Substitutions in a nanobody against an Enterococcus DUF465 protein

The target is a DUF465 domain-containing protein from Enterococcus.

Target sequence: MNKECLSKQELMKQLGQFTPAEKKEIREYLQRKNPLLFRKFERMKHDLYRLESRRVQCEIENNEKELGLLNDKILLKKEDFLELLLAIRKKRG

Starting nanobody, numbered sequentially along the chain: QLQLVESGGGLVQAGGSMRLSCAASRNIEYYRMGWHRQAPGKQRELVAKIGLVSISYADSVKGRFTISRDNTKNTVYLQMNSLKVEDTAVYYCAASDIFDDEEYWGQGTQVTVSS

Modelled complex:
């Protein structure tokens, strides 16, 4: 299995560096400047919420097989989200 | 539907340098791009990847290989310096759209490092 460059800990640390104020600015920037990208950005956020909700349900059900697959998928989606946030920050800056 | 065409491979002496190119058929701004390699009898392994802003390398190539991208030319490069015989492999370009799960591969280019 090929490992990602970022550990889970480093990924969550970098995501946490985006303050609520900056996330709002990024959202508003996209809404104004690139409506199609804004829709994809919002869909990615909704997909993450749905995956996190399913993960909590799998924990309650003790569904270890699905939980493992969900954890892997969530990490990959969070890496994608981080990449997009960083790219938008660069364009704004 | 994304097409990737690798170029730049060939025969090189150990200690030498070589640059691989991967031309994409469309804009790659929101694509993760990477180079993989497969030596005879071995599994394909990740060599380097470049996201929208991030870059990472396999430990075996750190300090010797450099991945870069030029989105205006829809092209990704792999600069390989201080080549070793163990770098001999078929090198593949890979790409995936950050917004979906579909993965695209080139057909590969042979790199042979002679001692």
């Amino acid at each position: 299995m090929n490992k990602e460059c970022l550990s889970k800990q480093e990924l969550m640390k970098q995501l946490g560096q985006f303050t609520p104020a900056e996330k709002k600015e990024i959202r508003e920037y996209l809404q104004r400047k690139n409506p199609l990208l804004f829709r994809k950005f919002e869909r990615m956020k909704h997909d993450l919420y749905r995956l996190e909700s399913r993960r909590v349900q799998c924990e309650i059900e003790n569904n270890e097989k699905e939980l493992g697959l969900l954890n892997d998928k969530i990490l990959l989606k969070k890496e994608d989200f981080l990449e997009l946030l960083l790219a938008i920050r660069k364009k704004r800056g | 539907q994304l097409q990737l065409v690798e170029s730049g491979g060939g025969l090189v002496q150990a200690g030498g340098s070589m640059r691989l190119s991967c031309a994409a058929s469309r804009n790659i701004e929101y694509y993760r791009m990477g180079w993989h390699r497969q030596a005879p009898g071995k599994q394909r392994e990740l060599v380097a990847k470049i996201g929208l802003v991030s870059i990472s390398y396999a430990d075996s190539v750190k300090g010797r290989f450099t991945i870069s991208r030029d989105n205006t030319k829809n092209t990704v490069y792999l600069q390989m310096n201080s080549l070793k015989v163990e770098d001999t492999a078929v090198y593949y370009c890979a790409a995936s759209d950050i917004f979906d799960d579909e993965e695209y591969w080139g057909q590969g280019t042979q790199v042979t490092v002679s001692s």

The structures and binding effects described here all come from computation, and none is measured.

Does the F99T variant outperform the starting nanobody, our first template, at binding? No, it is predicted to underperform by a wide margin. In the binder's CDR3, F99 rests against target L37, K40, M44 and L84, a largely hydrophobic helical surface. With threonine there, no reliable complex emerges. A small polar side chain probably cannot cover the patch that the aromatic ring fills.

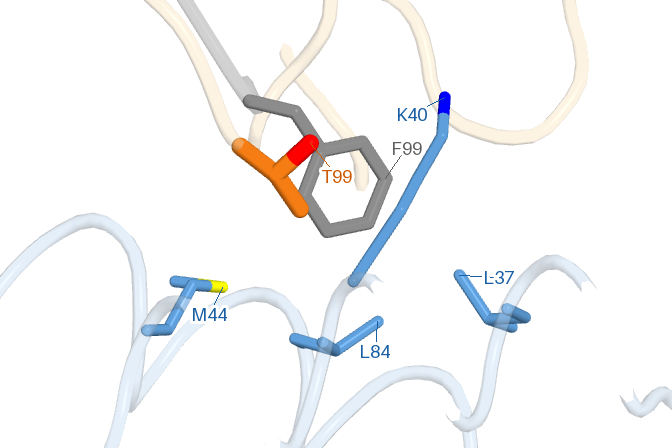
F99T is shown with target L37, K40, M44 and L84, with the old side chain gray, the new one orange and target residues blue. Only one of the repeated predictions is pictured each time, with dashes for its possible hydrogen bonds; the text goes by what most predictions agree on, which may be fewer bonds.

What is the expected binding outcome of K49R, G51A, L52V and I98V together? Probably greatly diminished binding. In the template's CDR2, K49 grazes target E4 and C5, and G51 grazes target E83. Binder L52 makes a backbone hydrogen bond to target E83 and packs against target E83, L84 and A87, while I98 in CDR3 leans on target D80. The variant cannot be placed with confidence. The shorter valines may leave gaps, but no single substitution can be blamed.

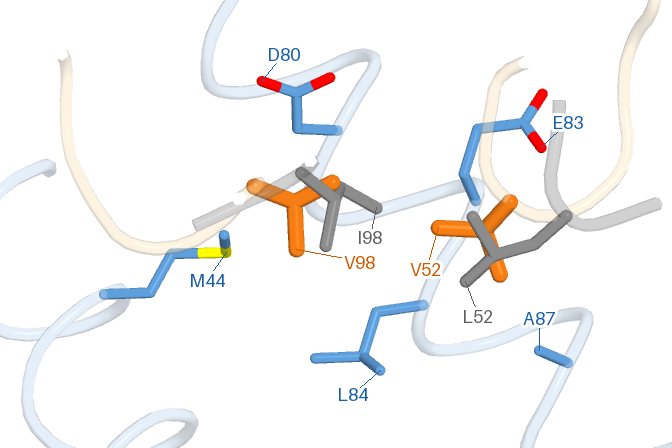
L52V and I98V are shown with target M44, D80, E83, L84 and A87.

What happens to affinity for the target when Y31F, G51Y, I55T and S96Y are introduced into the binder? Predicted affinity falls sharply, and the bound arrangement becomes uncertain. Binder Y31 in CDR1, I55 in CDR2 and S96 in CDR3 have no lasting target contacts to lose. G51 lies just within reach of target E83, so crowding by its new tyrosine is one plausible cause.

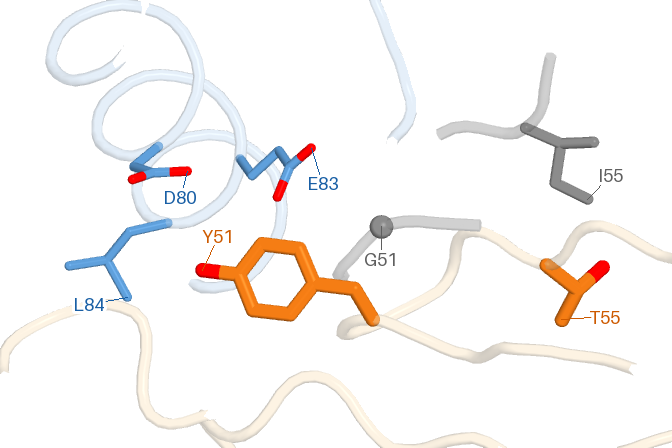
G51Y and I55T are shown with target D80, E83 and L84.

Does the variant with I55T, S56D, D100T and E102S weaken or strengthen association with the target? It strengthens the modelled association and becomes the template. None of these positions, 55 and 56 in CDR2 or 100 and 102 in CDR3, touches the target consistently before or after. The gains appear at their neighbours: binder I98 adds packing on target M44 and a backbone hydrogen bond to target K77, and binder D101 forms a salt bridge with that same lysine. CDR3 may be settling into a better position, though the credit belongs to the substitutions as a group.

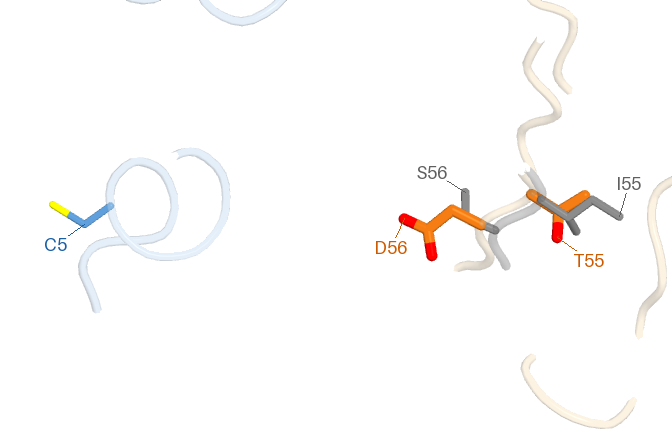
S56D and I55T are shown with target C5.

How does the G51I variant stack up against the template on binding? Far behind it, by prediction. Binder G51 only brushes target E83, yet isoleucine here leaves no convincing complex. Glycine takes up minimal room and permits backbone shapes that other residues resist, and CDR2 may depend on either property.

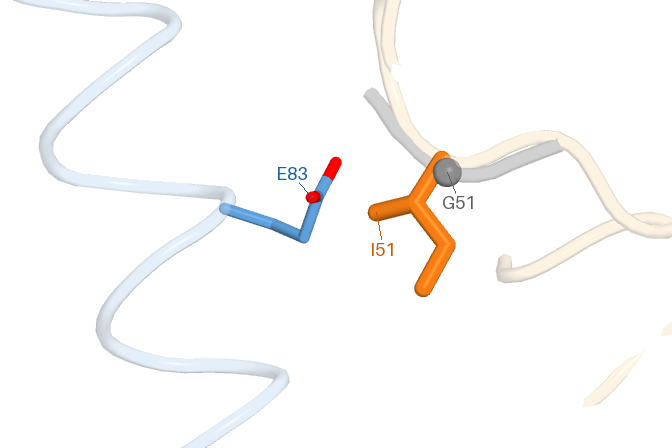
G51I is laid onto the template's pose beside target E83.

Does the I98H variant outperform the template at binding? No, its computed binding is much poorer. Binder I98 nestles against target M44, D80 and L84 and makes a backbone hydrogen bond to target K77, whereas the histidine variant finds no dependable placement. A flat, polar ring probably fits poorly where a branched hydrocarbon meets methionine and leucine.

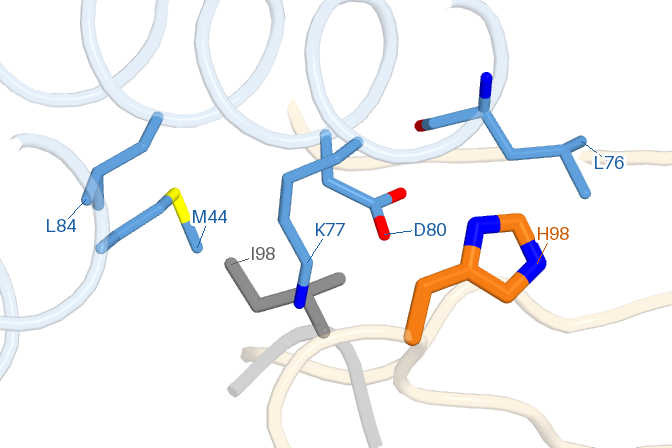
I98H is laid onto the template's pose with target M44, L76, K77, D80 and L84.

What is the expected binding outcome of R32I? Probably a large loss of binding. R32, in the binder's CDR1, lies against target D80 and forms a salt bridge with it. Isoleucine has neither the charge nor the reach to pair with that carboxylate, which may explain why no trustworthy complex results.

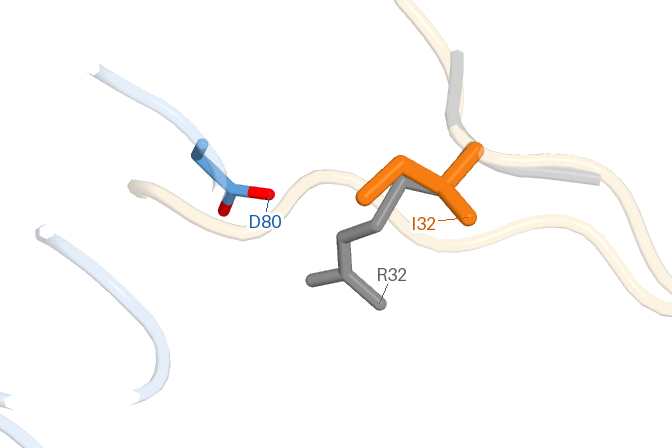
R32I is laid onto the template's pose beside target D80.

What happens to affinity when D56S is introduced into the binder? Predicted affinity rises, and this variant becomes the template. Position 56 returns to its starting serine, while I55T, D100T and E102S remain. Neither aspartate nor serine holds a target contact here, but binder F99 gains a backbone hydrogen bond to target K77. The local contacts do not explain that distant effect. The earlier group of substitutions apparently succeeds despite S56D.

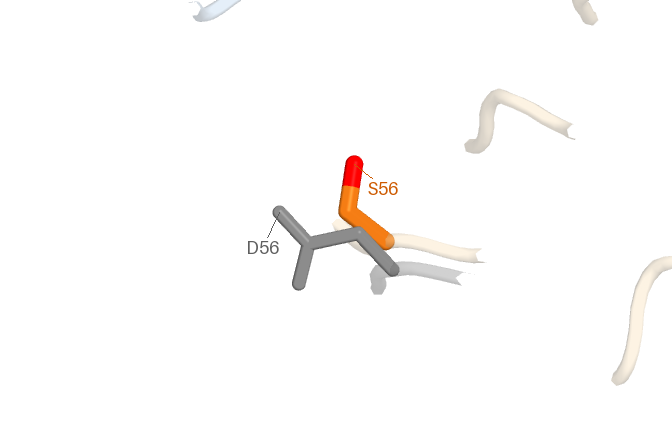
D56S is shown with no target residue close enough to draw.

Does the Y30L variant weaken or strengthen association with the target? It is predicted to weaken it. In CDR1, binder Y30 packs against target L37 and L84 and hydrogen bonds to target K91. Leucine keeps only the contact with target L37. It seems hydrophobic enough to do part of the job, but it is shorter and has no hydroxyl to offer the lysine.

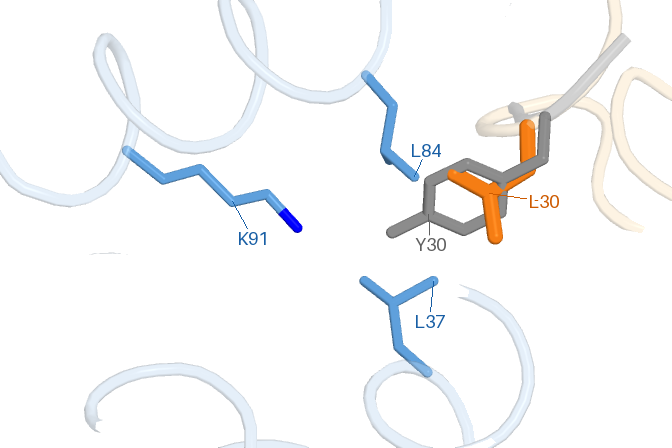
Y30L is shown with target L37, L84 and K91.

How does the S102D variant stack up against the template on binding? Roughly level in the prediction, so the template keeps S102. Neither side chain engages the target steadily from this CDR3 position. Since an acid is tolerated here, removing the charge of binder E102 is probably not what drives the earlier gain.

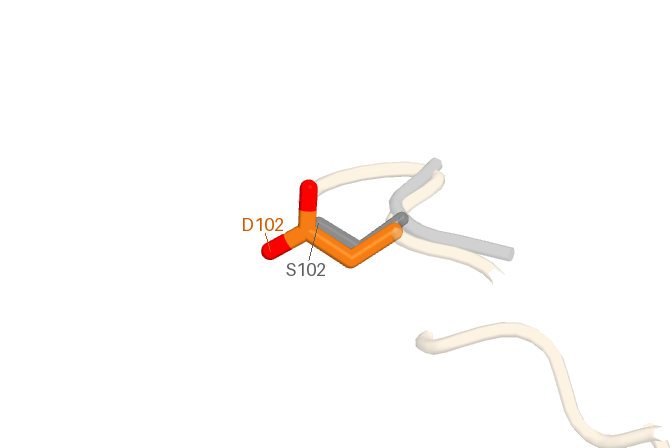
S102D is shown with no target residue near enough to appear.

Does the G51D variant outperform the template at binding? No, it is expected to underperform badly. The light touch of binder G51 on target E83 gives way to an unresolved binding mode. Repulsion between the acids could contribute, but uncharged isoleucine also fares very poorly here. Limited space or a need for glycine's flexibility better fits all the replacements at this position.

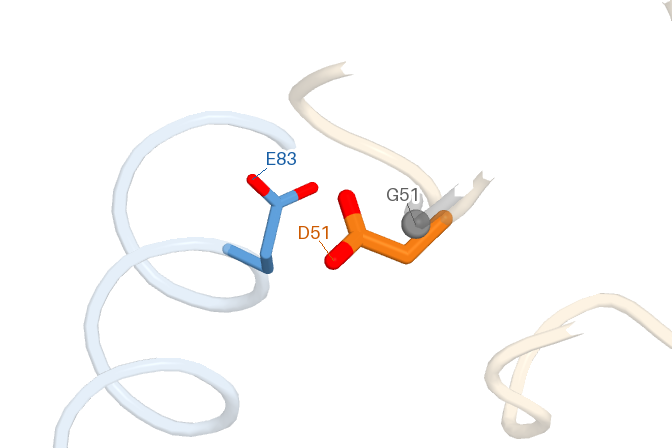
G51D is laid onto the template's pose beside target E83.

What is the expected binding outcome of L52R? Probably severely diminished binding, with no credible complex. Binder L52 sits against target E83, L84 and A87 and makes a backbone hydrogen bond to the glutamate. Arginine might seem a natural partner for that acid, but the site appears to need compact hydrophobic packing, which a long, charged side chain would disturb.

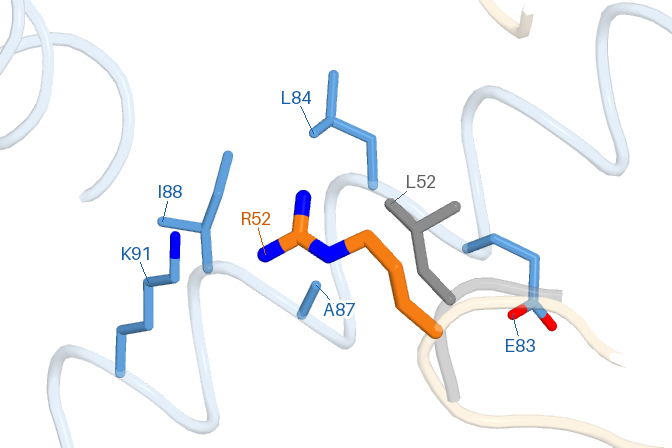
L52R is laid onto the template's pose with target E83, L84, A87, I88 and K91.

What happens to affinity when R32K, V53K, I98K and E103F are introduced into the binder? Computed affinity drops steeply, and the variant has no well-defined position on the target. In the template, R32 pairs with target D80, V53 in CDR2 covers target L86 and A87, and I98 meets target M44 and D80. E103, in the binder's CDR3, has no regular partner. Lysine preserves the charge at 32 but brings charge into packing sites at 53 and 98, making those the likelier culprits, although the effects cannot be separated.

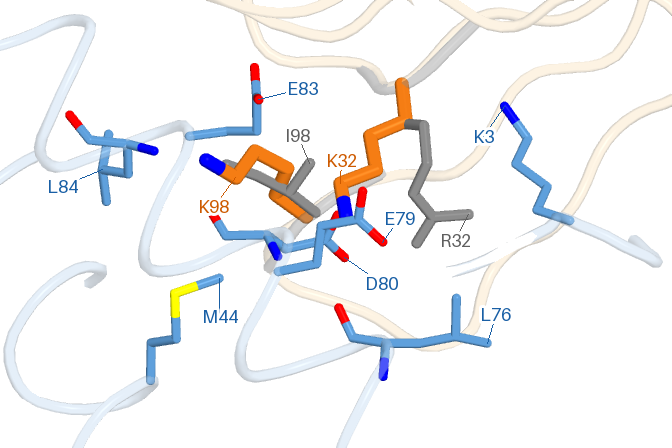
I98K and R32K are laid onto the template's pose with target K3, M44, L76, E79, D80, E83 and L84.

Does the Y30A variant weaken or strengthen association with the target? It greatly weakens the predicted association, leaving no reliable bound structure. Alanine is presumably too small to replace the packing of binder Y30 on target L37 and L84, and it lacks a group to bond with target K91. The order of tyrosine, then leucine, then alanine suggests that hydrophobic coverage matters here, beyond the hydrogen bond alone.

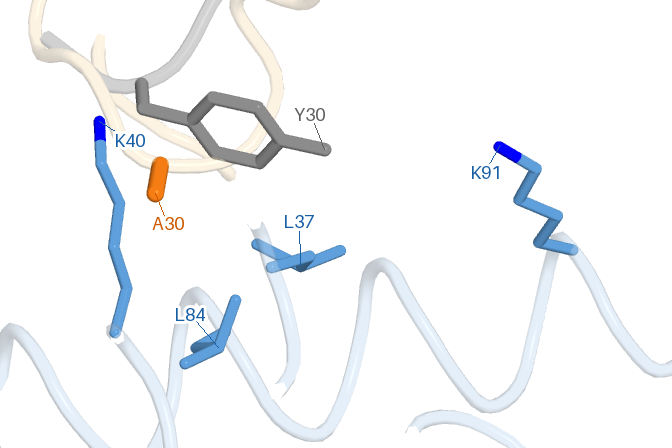
Y30A is shown with target L37, K40, L84 and K91.

How does the S96H variant stack up against the template on binding? It is predicted to come out ahead, and it becomes the template. Binder S96 makes no consistent contact, while histidine just reaches target D80. A polar ring could complement that acid or support CDR3, but so faint a contact does not fully explain the gain. The earlier S96Y comes with other substitutions, including G51Y, so it says little about the room available here.

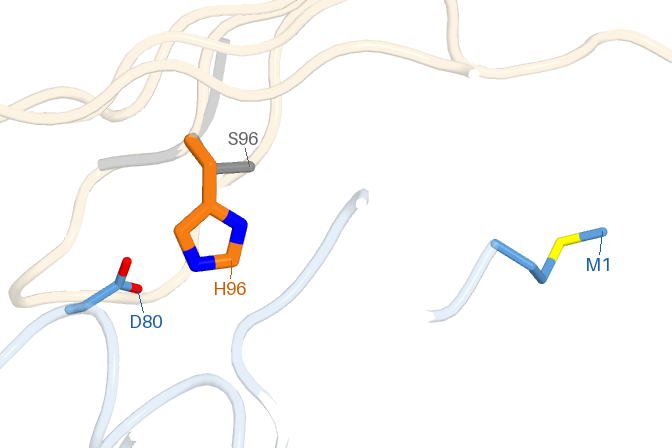
S96H is shown with target M1 and D80.

Does the variant with Y30M, L52H, S56H and I98F outperform the template at binding? No, it falls far short in the prediction and cannot be positioned reliably. Binder S56 has no steady contact, but Y30, L52 and I98 converge on target L84 and also pack against target L37, A87 and M44, respectively. Methionine lacks the hydroxyl at 30, histidine adds polarity at 52, and phenylalanine adds bulk at 98. Together they probably disrupt this shared cluster.

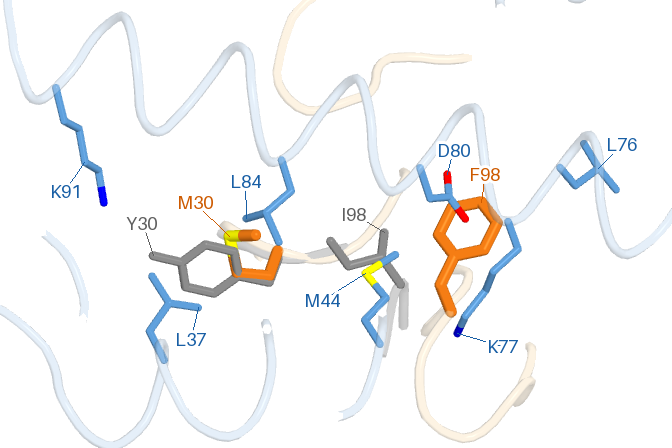
I98F and Y30M are laid onto the template's pose with target L37, M44, L76, K77, D80, L84 and K91.

What is the expected binding outcome of A58Y? Probably diminished binding, so the template keeps its alanine. In CDR2, binder A58 skims target E4. Tyrosine holds no stable target contact, and the nanobody takes up a different pose. The larger ring may not fit the previous arrangement, though the loss of such a slight contact explains little.

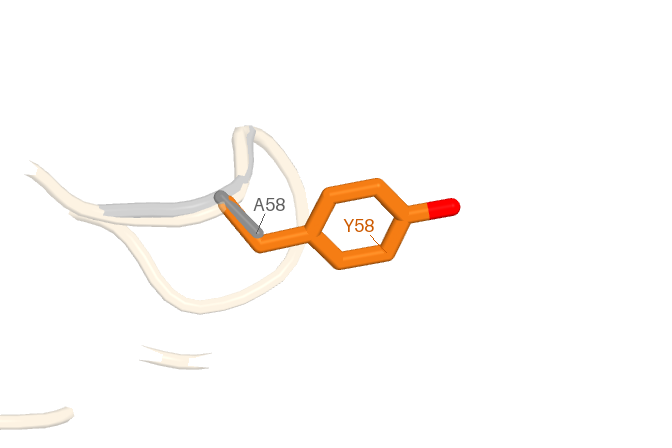
A58Y is shown with the template laid onto the variant's pose and no target residue close enough to draw.

The best design overall carries I55T, S96H, D100T and E102S. Its predicted binding is far better than that of the starting nanobody, and its interface is modelled with confidence.

Final sequence: QLQLVESGGGLVQAGGSMRLSCAASRNIEYYRMGWHRQAPGKQRELVAKIGLVSTSYADSVKGRFTISRDNTKNTVYLQMNSLKVEDTAVYYCAAHDIFTDSEYWGQGTQVTVSS

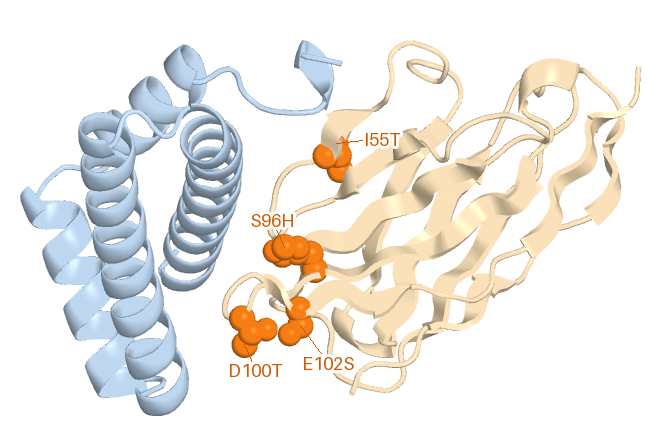
The whole final complex has the target in pale blue, the binder in pale orange and the side chains that differ from the start as orange spheres.

The predictions favor a binder that covers the target's hydrophobic helical surface with closely fitted side chains. That means aromatic Y30 and F99 over target L37 and L84, aliphatic I98 against target M44 and L84, and aliphatic L52 and V53 around target A87. They also favor glycine at binder position 51, despite its minimal contact.

Around this core, they favor complementary charges. In the final model, binder E29 pairs with target K91, R32 with target D80, K49 with target E79, and D101 with target K77. Of these binder residues, only R32 is tested alone. Backbone hydrogen bonds link binder positions 52 to 54 with target E83, and positions 98 and 99 with target K77.

The changes to avoid, by these predictions, are shrinking the binder's aromatics, putting polar or charged residues at 52 or 98, removing the charge at 32, replacing G51, and introducing aspartate at 56 or tyrosine at 58. The predicted gains come from positions with little or no direct contact: histidine at 96, serine at 56, and the group that includes threonines at 55 and 100.